# Shaping an antibody Fv against bleomycin resistance protein

The target, bleomycin resistance protein from Pseudomonadota: MPTVPSRSIAQTVAFYRRLGFVGDAHPHDAGYAILQRGDVELHFFAHPNLDPAACYAGCYIRVGDADALHAAMNVATLPALGIPRLDPVGDKPWGMREFAIVDESGNLIRIGQVIASG

The starting Fv: VH: QVQLVQSGAEVKKPGSSVKVSCKASGGYFELYRFSWVRQAPGQGLEYLGEVSLLLERINYNKKFKGRVTITADKSTSTAYMELSSLRSEDTAVYYCARKGDYDDYGFDDKEYWGQGTMVTVSS VL: DVVMTQSPLSLPVTLGQPASISCRSSQSFNEYAAKMFLNWFQQRPGQSPRRLIYKLSNLDSGVPDRFSGSGSGTDFTLKISRVEAEDVGVYYCMQHESSPPTFGQGTKLEIK

A model of the two together, with the target as the first chain:
Amino acid sequence: MPTVPSRSIAQTVAFYRRLGFVGDAHPHDAGYAILQRGDVELHFFAHPNLDPAACYAGCYIRVGDADALHAAMNVATLPALGIPRLDPVGDKPWGMREFAIVDESGNLIRIGQVIASG
Amino acid sequence: QVQLVQSGAEVKKPGSSVKVSCKASGGYFELYRFSWVRQAPGQGLEYLGEVSLLLERINYNKKFKGRVTITADKSTSTAYMELSSLRSEDTAVYYCARKGDYDDYGFDDKEYWGQGTMVTVSS
Amino acid sequence: DVVMTQSPLSLPVTLGQPASISCRSSQSFNEYAAKMFLNWFQQRPGQSPRRLIYKLSNLDSGVPDRFSGSGSGTDFTLKISRVEAEDVGVYYCMQHESSPPTFGQGTKLEIK
């Protein structure tokens, strides 16, 4: 399971809920959260002094349909630049059709599907 | 196979600048982060900064604020570090490193280091 | 900056015997931060550094299983279960939780 830092668990939960994730802070530990959307599951731990512009964390998540997921997340109308943002989906030279979320803590969450090769 | 090949050793006068290159072969240049680390003779390792084309982000060690410039050229798969206003304390081997901290499907996630570039600052 | 302090700075070891290198941080890492942001590097004589361990305890590709990493809070340890001749070099811990990333001062491992 990908686990990444959060400068505010409450704000992180709110951010990912806008993107259609479900979940909450741990009932006995407000410094930890688990968020899920379909087969995507993300874990967050509190790091209140985190500088989003200097964040080094992230993960890559393989999905079955990157376009459908991006379209569903795009209804949140996040910016296409800066922190936070939702990058456009597209084919990458490394063989993936992918997009990225940069969340409010500066984490890079890359989401993609394998482009079938002959 | 990934290789990082750095430019050759340089001898510089105090007050001048040096620009070290790091050419990456293998892999997808724009996918990775490239860090710069130096090592003064007989001393430990010191981080200078890092560039990520994917994140569109450059981070610097604030100790070097205003003296270090890090860039990257996707068309030549080359990262650069320029250190200005050189002092004798800047004499060191300068390393570039490619960071592989993510599990990328079909990609090599190893961390690779260049061979190092000796920069000597003397009058 | 987070200061990483290694002990010992010089570590002579007999071949085949265990070795242990300590690293102490000036700031405490919670359990998850340590599992994200603590690495160990090896620098053999005349060579560039090489990452050995990432995310506290994960061996990098090609690193033999005689190496292990552990720790919590401010105290972290690299262990070699049986030292071999190829293990000679300098070992560095490194944190990248706080900017800038910082290295310990290094531990020189030698065969006695």

Binder residues carry H: for the heavy chain or L: for the light chain, and target residues have no prefix. Numbering is sequential along each chain and follows no antibody scheme.

The site spans target strands and loops. The heavy chain meets Pro93 and Trp94, the loop around Tyr56, and the strand bearing Leu108 and Arg110. The light chain meets Tyr32, Phe45 and His47. All structures and binding outcomes here are computed, and none has been checked by experiment.

## Heavy-chain contacts around Trp94 and Tyr56

Problem 1. H:Phe107 rests against Trp94, while L:Met36 grazes Thr3, Val4 and Phe45. Are H:F107Y and L:M36V worth making together?

Solution. Probably not; binding is predicted to fall, so the starting design remains the running best. The variant cannot be placed reliably on the target, leaving no contacts to show whether the added hydroxyl or the shorter, branched valine is responsible.

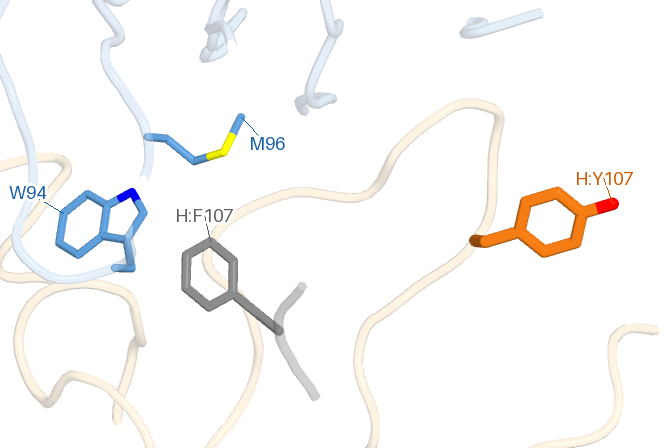
H:F107Y near Trp94 and Met96, overlaid on the earlier pose, with the old side chain gray, the new one orange and target residues blue. Only one of the repeated predictions is pictured each time, with dashes for its possible hydrogen bonds; the text counts only contacts that most of the models share.

Problem 2. H:Glu50 lies against Tyr56, and H:Asp103 has no steady partner. Does H:E50I with H:D103N damage binding?

Solution. It doesn't; predicted binding is stable, and neither mutation is kept. H:Ile50 still meets Tyr56, and the H:Asn103 backbone hydrogen-bonds to Arg110. However, H:Tyr102 loses its contacts with Ala57 and Cys59, so gains and losses may cancel.

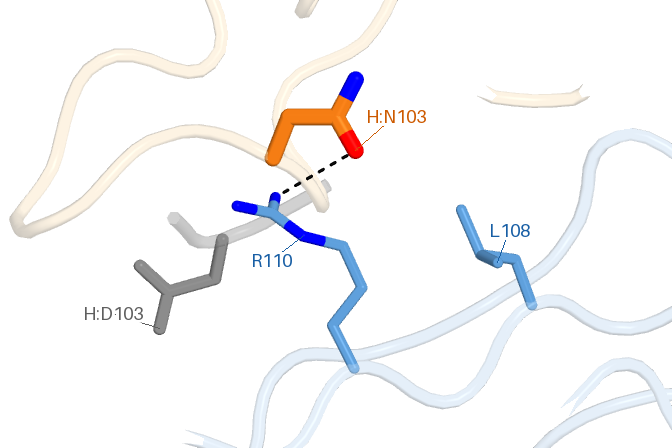
H:D103N near Leu108 and Arg110, with the old binder overlaid on the new pose.

Problem 3. H:Glu56 only brushes Leu81, and H:Tyr105 leans on Met96. Which should bind more tightly, the H:E56R plus H:Y105P variant or the running best?

Solution. The variant, by prediction, and it becomes the running best. H:Arg56 forms a salt bridge with Asp87, despite sitting near the positive Arg85. H:Pro105 fits against Tyr60 and Arg62, while H:Tyr102 loses its hydrogen bond to Ala57. The new charge pair may help, as may a stiffer CDR-H3, but their effects cannot be separated.

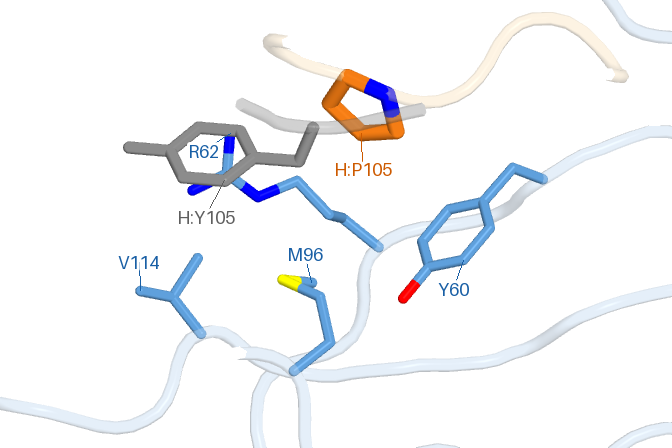
H:Y105P with Tyr60, Arg62, Met96 and Val114.

Problem 4. In CDR-H2, H:Glu50 touches Tyr56 and H:Arg57 now touches Ile83. Imagine making H:E50Q and H:R57W. How would affinity compare?

Solution. Predicted affinity is lower than the running best's, and the pair is dropped. No dependable binding arrangement emerges, so contacts cannot explain the result. Both mutations remove a charge, and tryptophan adds a bulky ring that may fit poorly.

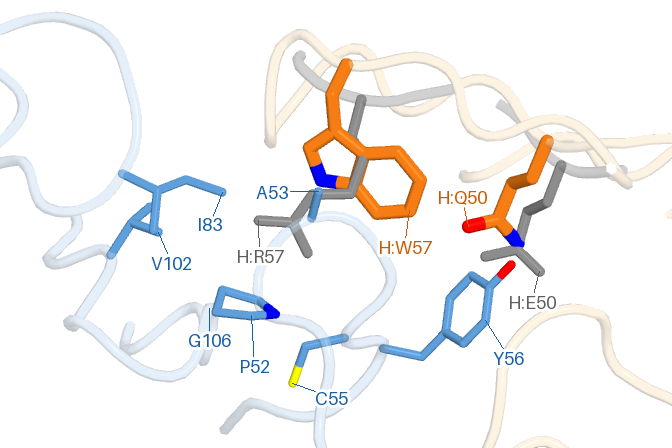
H:R57W and H:E50Q with Ala53, Cys55, Tyr56 and Ile83.

## The Phe45 and His47 patch and the Tyr56 loop

Problem 5. H:Arg33 makes only glancing contact with Tyr56, while L:Glu97 touches and hydrogen-bonds to His47. Is H:R33I with L:E97L worthwhile?

Solution. Probably, yes. A gain in binding is predicted, and both mutations carry forward. H:Ile33 has no steady target contact, and L:Leu97 lies against His47 without the hydrogen bond. Nonpolar side chains may avoid the cost of stripping water from charged groups, though neither mutation is tested alone.

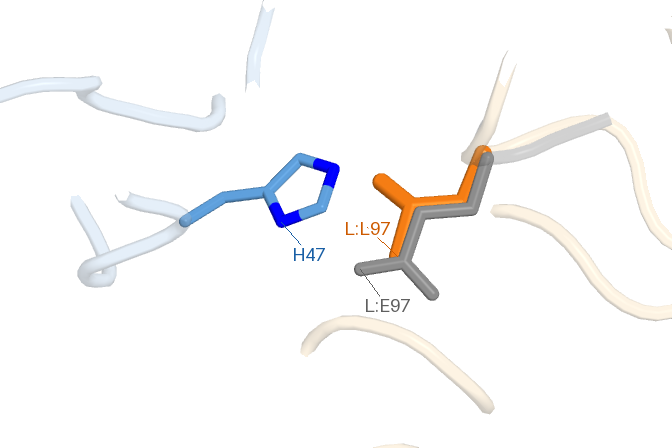
L:E97L beside His47.

Problem 6. H:Arg57 now touches Ala53 and hydrogen-bonds to the backbones of Ala53, Cys55 and Gly106. L:Asn30 skims Phe45 and Ala46. Do H:R57E and L:N30E harm binding?

Solution. They do; predicted binding suffers, and the running best stands. H:Glu57 touches Ala53 and Ile83 without those hydrogen bonds, L:Glu30 hardly reaches Ala46 and His47, and H:Leu55 shifts from Leu108 to Val102. Glutamate cannot donate hydrogen bonds to backbone carbonyls as arginine does, which may explain part of the loss.

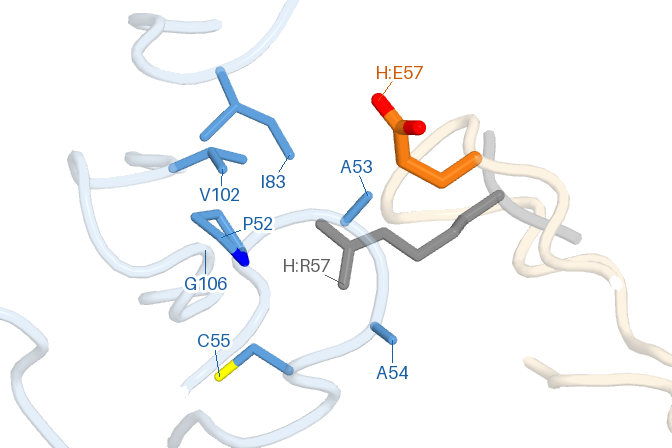
H:R57E with Ala53, Cys55, Ile83 and Gly106.

Problem 7. L:Tyr32 sits against the target's Tyr32 and Phe45. Which should bind more tightly, the L:Y32H variant or the running best?

Solution. Neither; their predictions look equivalent, and tyrosine stays. Histidine keeps both contacts, suggesting that a smaller ring can serve this aromatic patch. Elsewhere, H:Phe107 replaces H:Pro105 against Tyr60.

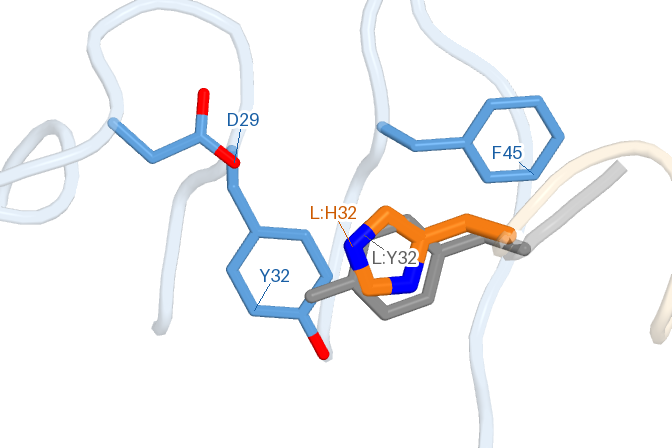
L:Y32H with the target's Asp29, Tyr32 and Phe45.

Problem 8. L:Leu97, in CDR-L3, rests on His47. If a binder differs only by L:L97M, how does its affinity compare?

Solution. Computed affinity is roughly unchanged, so leucine stays. Methionine also covers His47 and adds a hydrogen bond through its own backbone, while L:Phe37 loses contact with Phe45. Either medium-sized nonpolar side chain seems adequate.

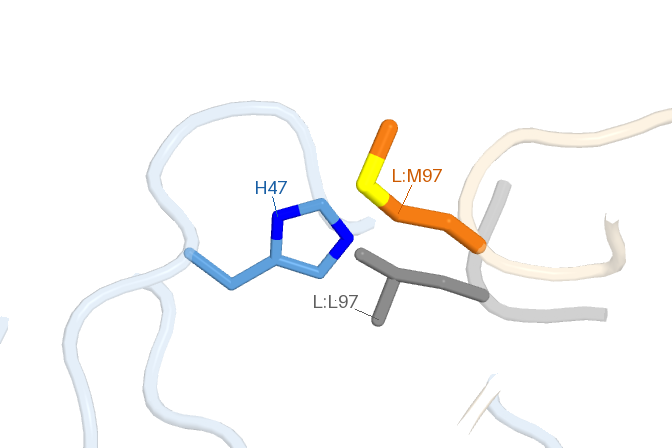
L:L97M beside His47.

Problem 9. H:Asn59 touches Ala54, and L:Tyr32 meets the target's Tyr32 and Phe45. Are H:N59E and L:Y32E worth making?

Solution. Probably not; binding is expected to weaken, and both are discarded. H:Glu59 keeps Ala54 and gains a hydrogen bond to Tyr56, but L:Glu32 retains only Phe45, and H:Arg57 loses its bond to Gly106. Since histidine is tolerated in place of L:Tyr32, losing the ring is a plausible cause, though this round does not isolate it.

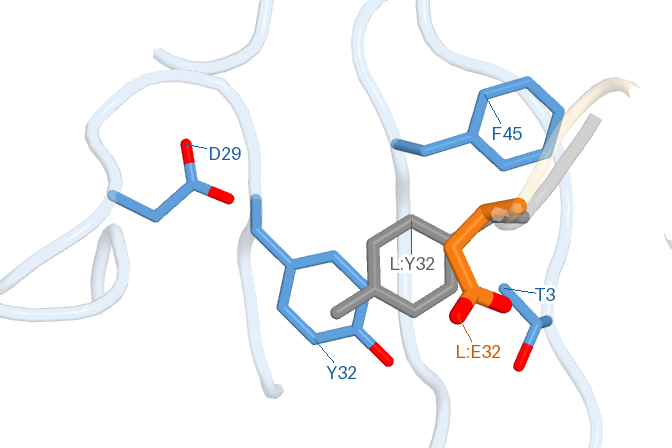
L:Y32E with the target's Thr3, Asp29, Tyr32 and Phe45.

## Contacts at Trp94, Ala53 and His47

Problem 10. H:Leu31 lies on Trp94, and H:Arg57 bonds to the backbones of Ala53, Cys55 and Gly106. Does H:L31Y with H:R57L damage binding?

Solution. It does; modelled binding declines, and neither is kept. H:Tyr31 still meets Trp94, while H:Leu57 touches Ala53 and Ile83 without hydrogen bonding. Despite some new contacts elsewhere, H:Tyr28 loses its bond to Pro93, H:Glu30 leaves Trp94, and H:Leu54 leaves Arg110. Both the missing arginine donors and crowding in CDR-H1 could contribute.

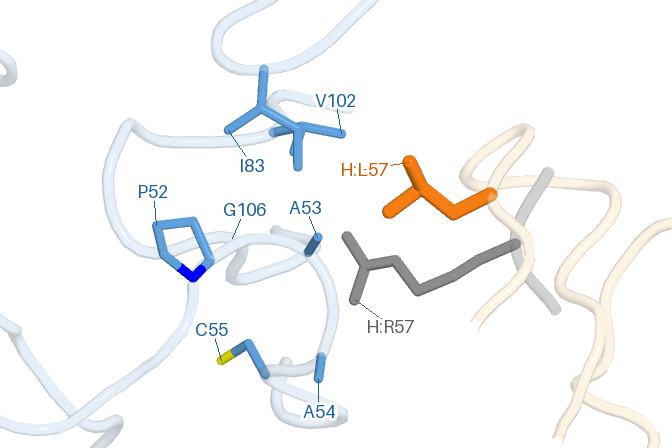
H:R57L with Ala53, Cys55, Ile83 and Gly106.

Problem 11. H:Tyr28 touches Pro93 and Trp94 and hydrogen-bonds to the Pro93 backbone, while H:Leu31 also meets Trp94. Which should bind more tightly, the H:Y28M plus H:L31Y variant or the running best?

Solution. The running best is predicted to, and it stays. H:Met28 keeps only Trp94, while H:Tyr31 reaches both Pro93 and Trp94. As in the previous round, H:Glu30 leaves Trp94 and H:Leu54 leaves Arg110. The repetition suggests that the larger H:Tyr31 disturbs its neighbors, but it is never tested alone.

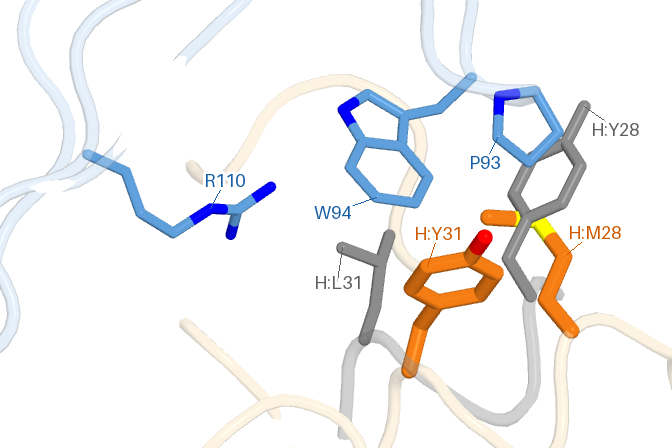
H:Y28M and H:L31Y with Pro93, Trp94 and Arg110.

Problem 12. L:Ala33 touches Phe45, and L:Leu97 touches His47. Imagine a version with L:A33L and L:L97Y. How would its affinity compare?

Solution. Its predicted affinity is lower, and it is set aside. L:Leu33 reaches both Phe45 and His47, and L:Tyr97 keeps His47 while bonding to it through its own backbone. These contacts do not explain the decline, though two enlarged side chains may crowd one histidine.

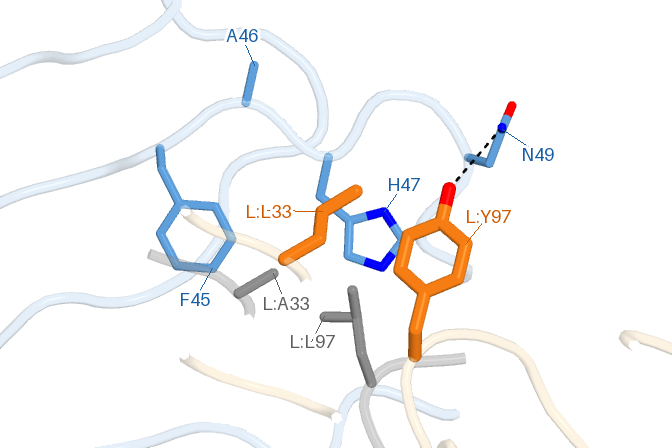
L:L97Y and L:A33L with Phe45, Ala46, His47 and Asn49.

## The heavy chain at Arg110 and Tyr56

Problem 13. H:Asp104, in CDR-H3, forms a salt bridge with Arg110. Is H:D104E worth it?

Solution. Not for binding; no change is expected, and aspartate stays. The longer glutamate preserves the salt bridge and also touches Tyr60, suggesting that either acid can reach the flexible arginine.

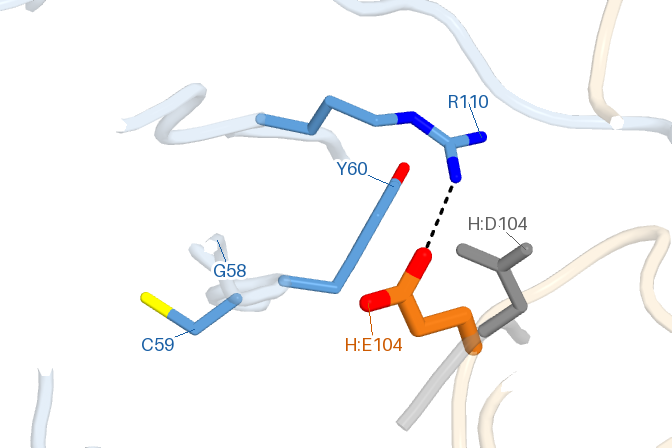
H:D104E with Gly58, Cys59, Tyr60 and Arg110.

Problem 14. H:Lys99, at the start of CDR-H3, just grazes Tyr56. Does H:K99P harm binding?

Solution. It doesn't; predicted binding improves, giving a new running best. Proline makes no steady target contact, so the benefit is probably indirect, through reshaping the loop or removing a charge. H:Glu50 gains a hydrogen bond to Tyr56, H:Tyr102 meets Arg110, and H:Arg57 replaces H:Asn59 against Ala54. The hydrogen bonds from H:Tyr28 to Pro93 and H:Arg57 to Gly106 disappear.

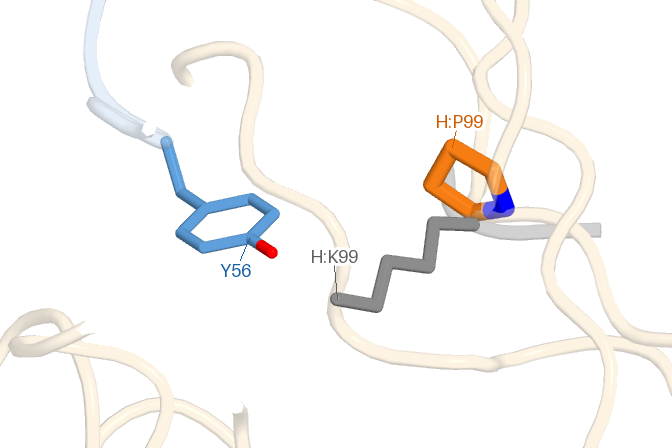
H:K99P near Tyr56.

Problem 15. H:Glu50 now both touches and hydrogen-bonds to Tyr56. Which should bind more tightly, the H:E50T variant or the running best?

Solution. The running best, by prediction, so glutamate stays. Threonine touches Tyr56 but seems too short for the bond. H:Asn59 bonds to Tyr56 instead, yet H:Phe107 leaves Tyr56 and Ala57, and H:Tyr102 leaves Arg110. Isoleucine may be tolerated in round 2 because that design has no such bond to lose, or because H:D103N compensates.

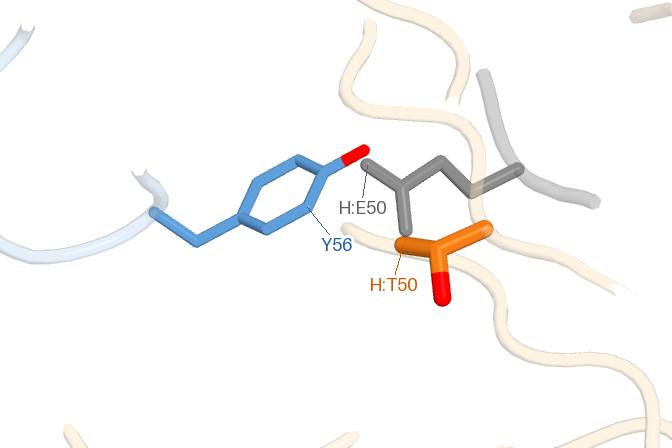
H:E50T beside Tyr56.

## The whole interface

The overall best design carries H:R33I, H:E56R, H:K99P, H:Y105P and L:E97L. It is predicted to bind far better than the start, with moderate confidence in the modelled interface.

Its sequence: VH: QVQLVQSGAEVKKPGSSVKVSCKASGGYFELYIFSWVRQAPGQGLEYLGEVSLLLRRINYNKKFKGRVTITADKSTSTAYMELSSLRSEDTAVYYCARPGDYDDPGFDDKEYWGQGTMVTVSS VL: DVVMTQSPLSLPVTLGQPASISCRSSQSFNEYAAKMFLNWFQQRPGQSPRRLIYKLSNLDSGVPDRFSGSGSGTDFTLKISRVEAEDVGVYYCMQHLSSPPTFGQGTKLEIK

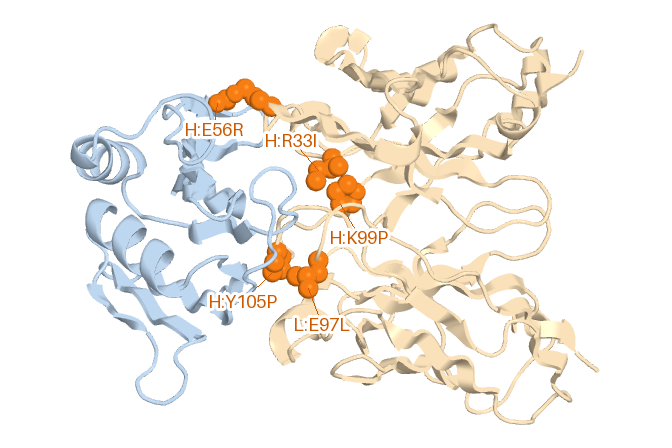
The final complex, with the target pale blue, the binder pale orange and side chains that differ from the start as orange spheres.

The predictions favor a binder that covers the target's aromatic residues. H:Tyr28, H:Glu30 and H:Leu31 flank Trp94. H:Ile33, H:Phe107 and L:Phe37 help surround Tyr56, with H:Glu50 supplying a hydrogen bond. Near Phe45, a ring such as L:Tyr32 or histidine appears suitable, and His47 accepts a medium-sized nonpolar partner such as L:Leu97 or methionine.

They also favor charges that have partners: H:Arg56 with Asp87, H:Arg57 with the backbone around Cys55, and H:Glu50 with Tyr56. The preferred CDR-H3 carries H:Pro99 and H:Pro105, although only H:Pro99 shows a benefit on its own.

The predictions argue against shortening H:Glu50 to threonine. With less certainty, because the mutations come in pairs, they also discourage replacing H:Arg57, enlarging H:Leu31 to tyrosine, exchanging L:Tyr32 for an acid, or adding bulk at both L:Ala33 and L:Leu97.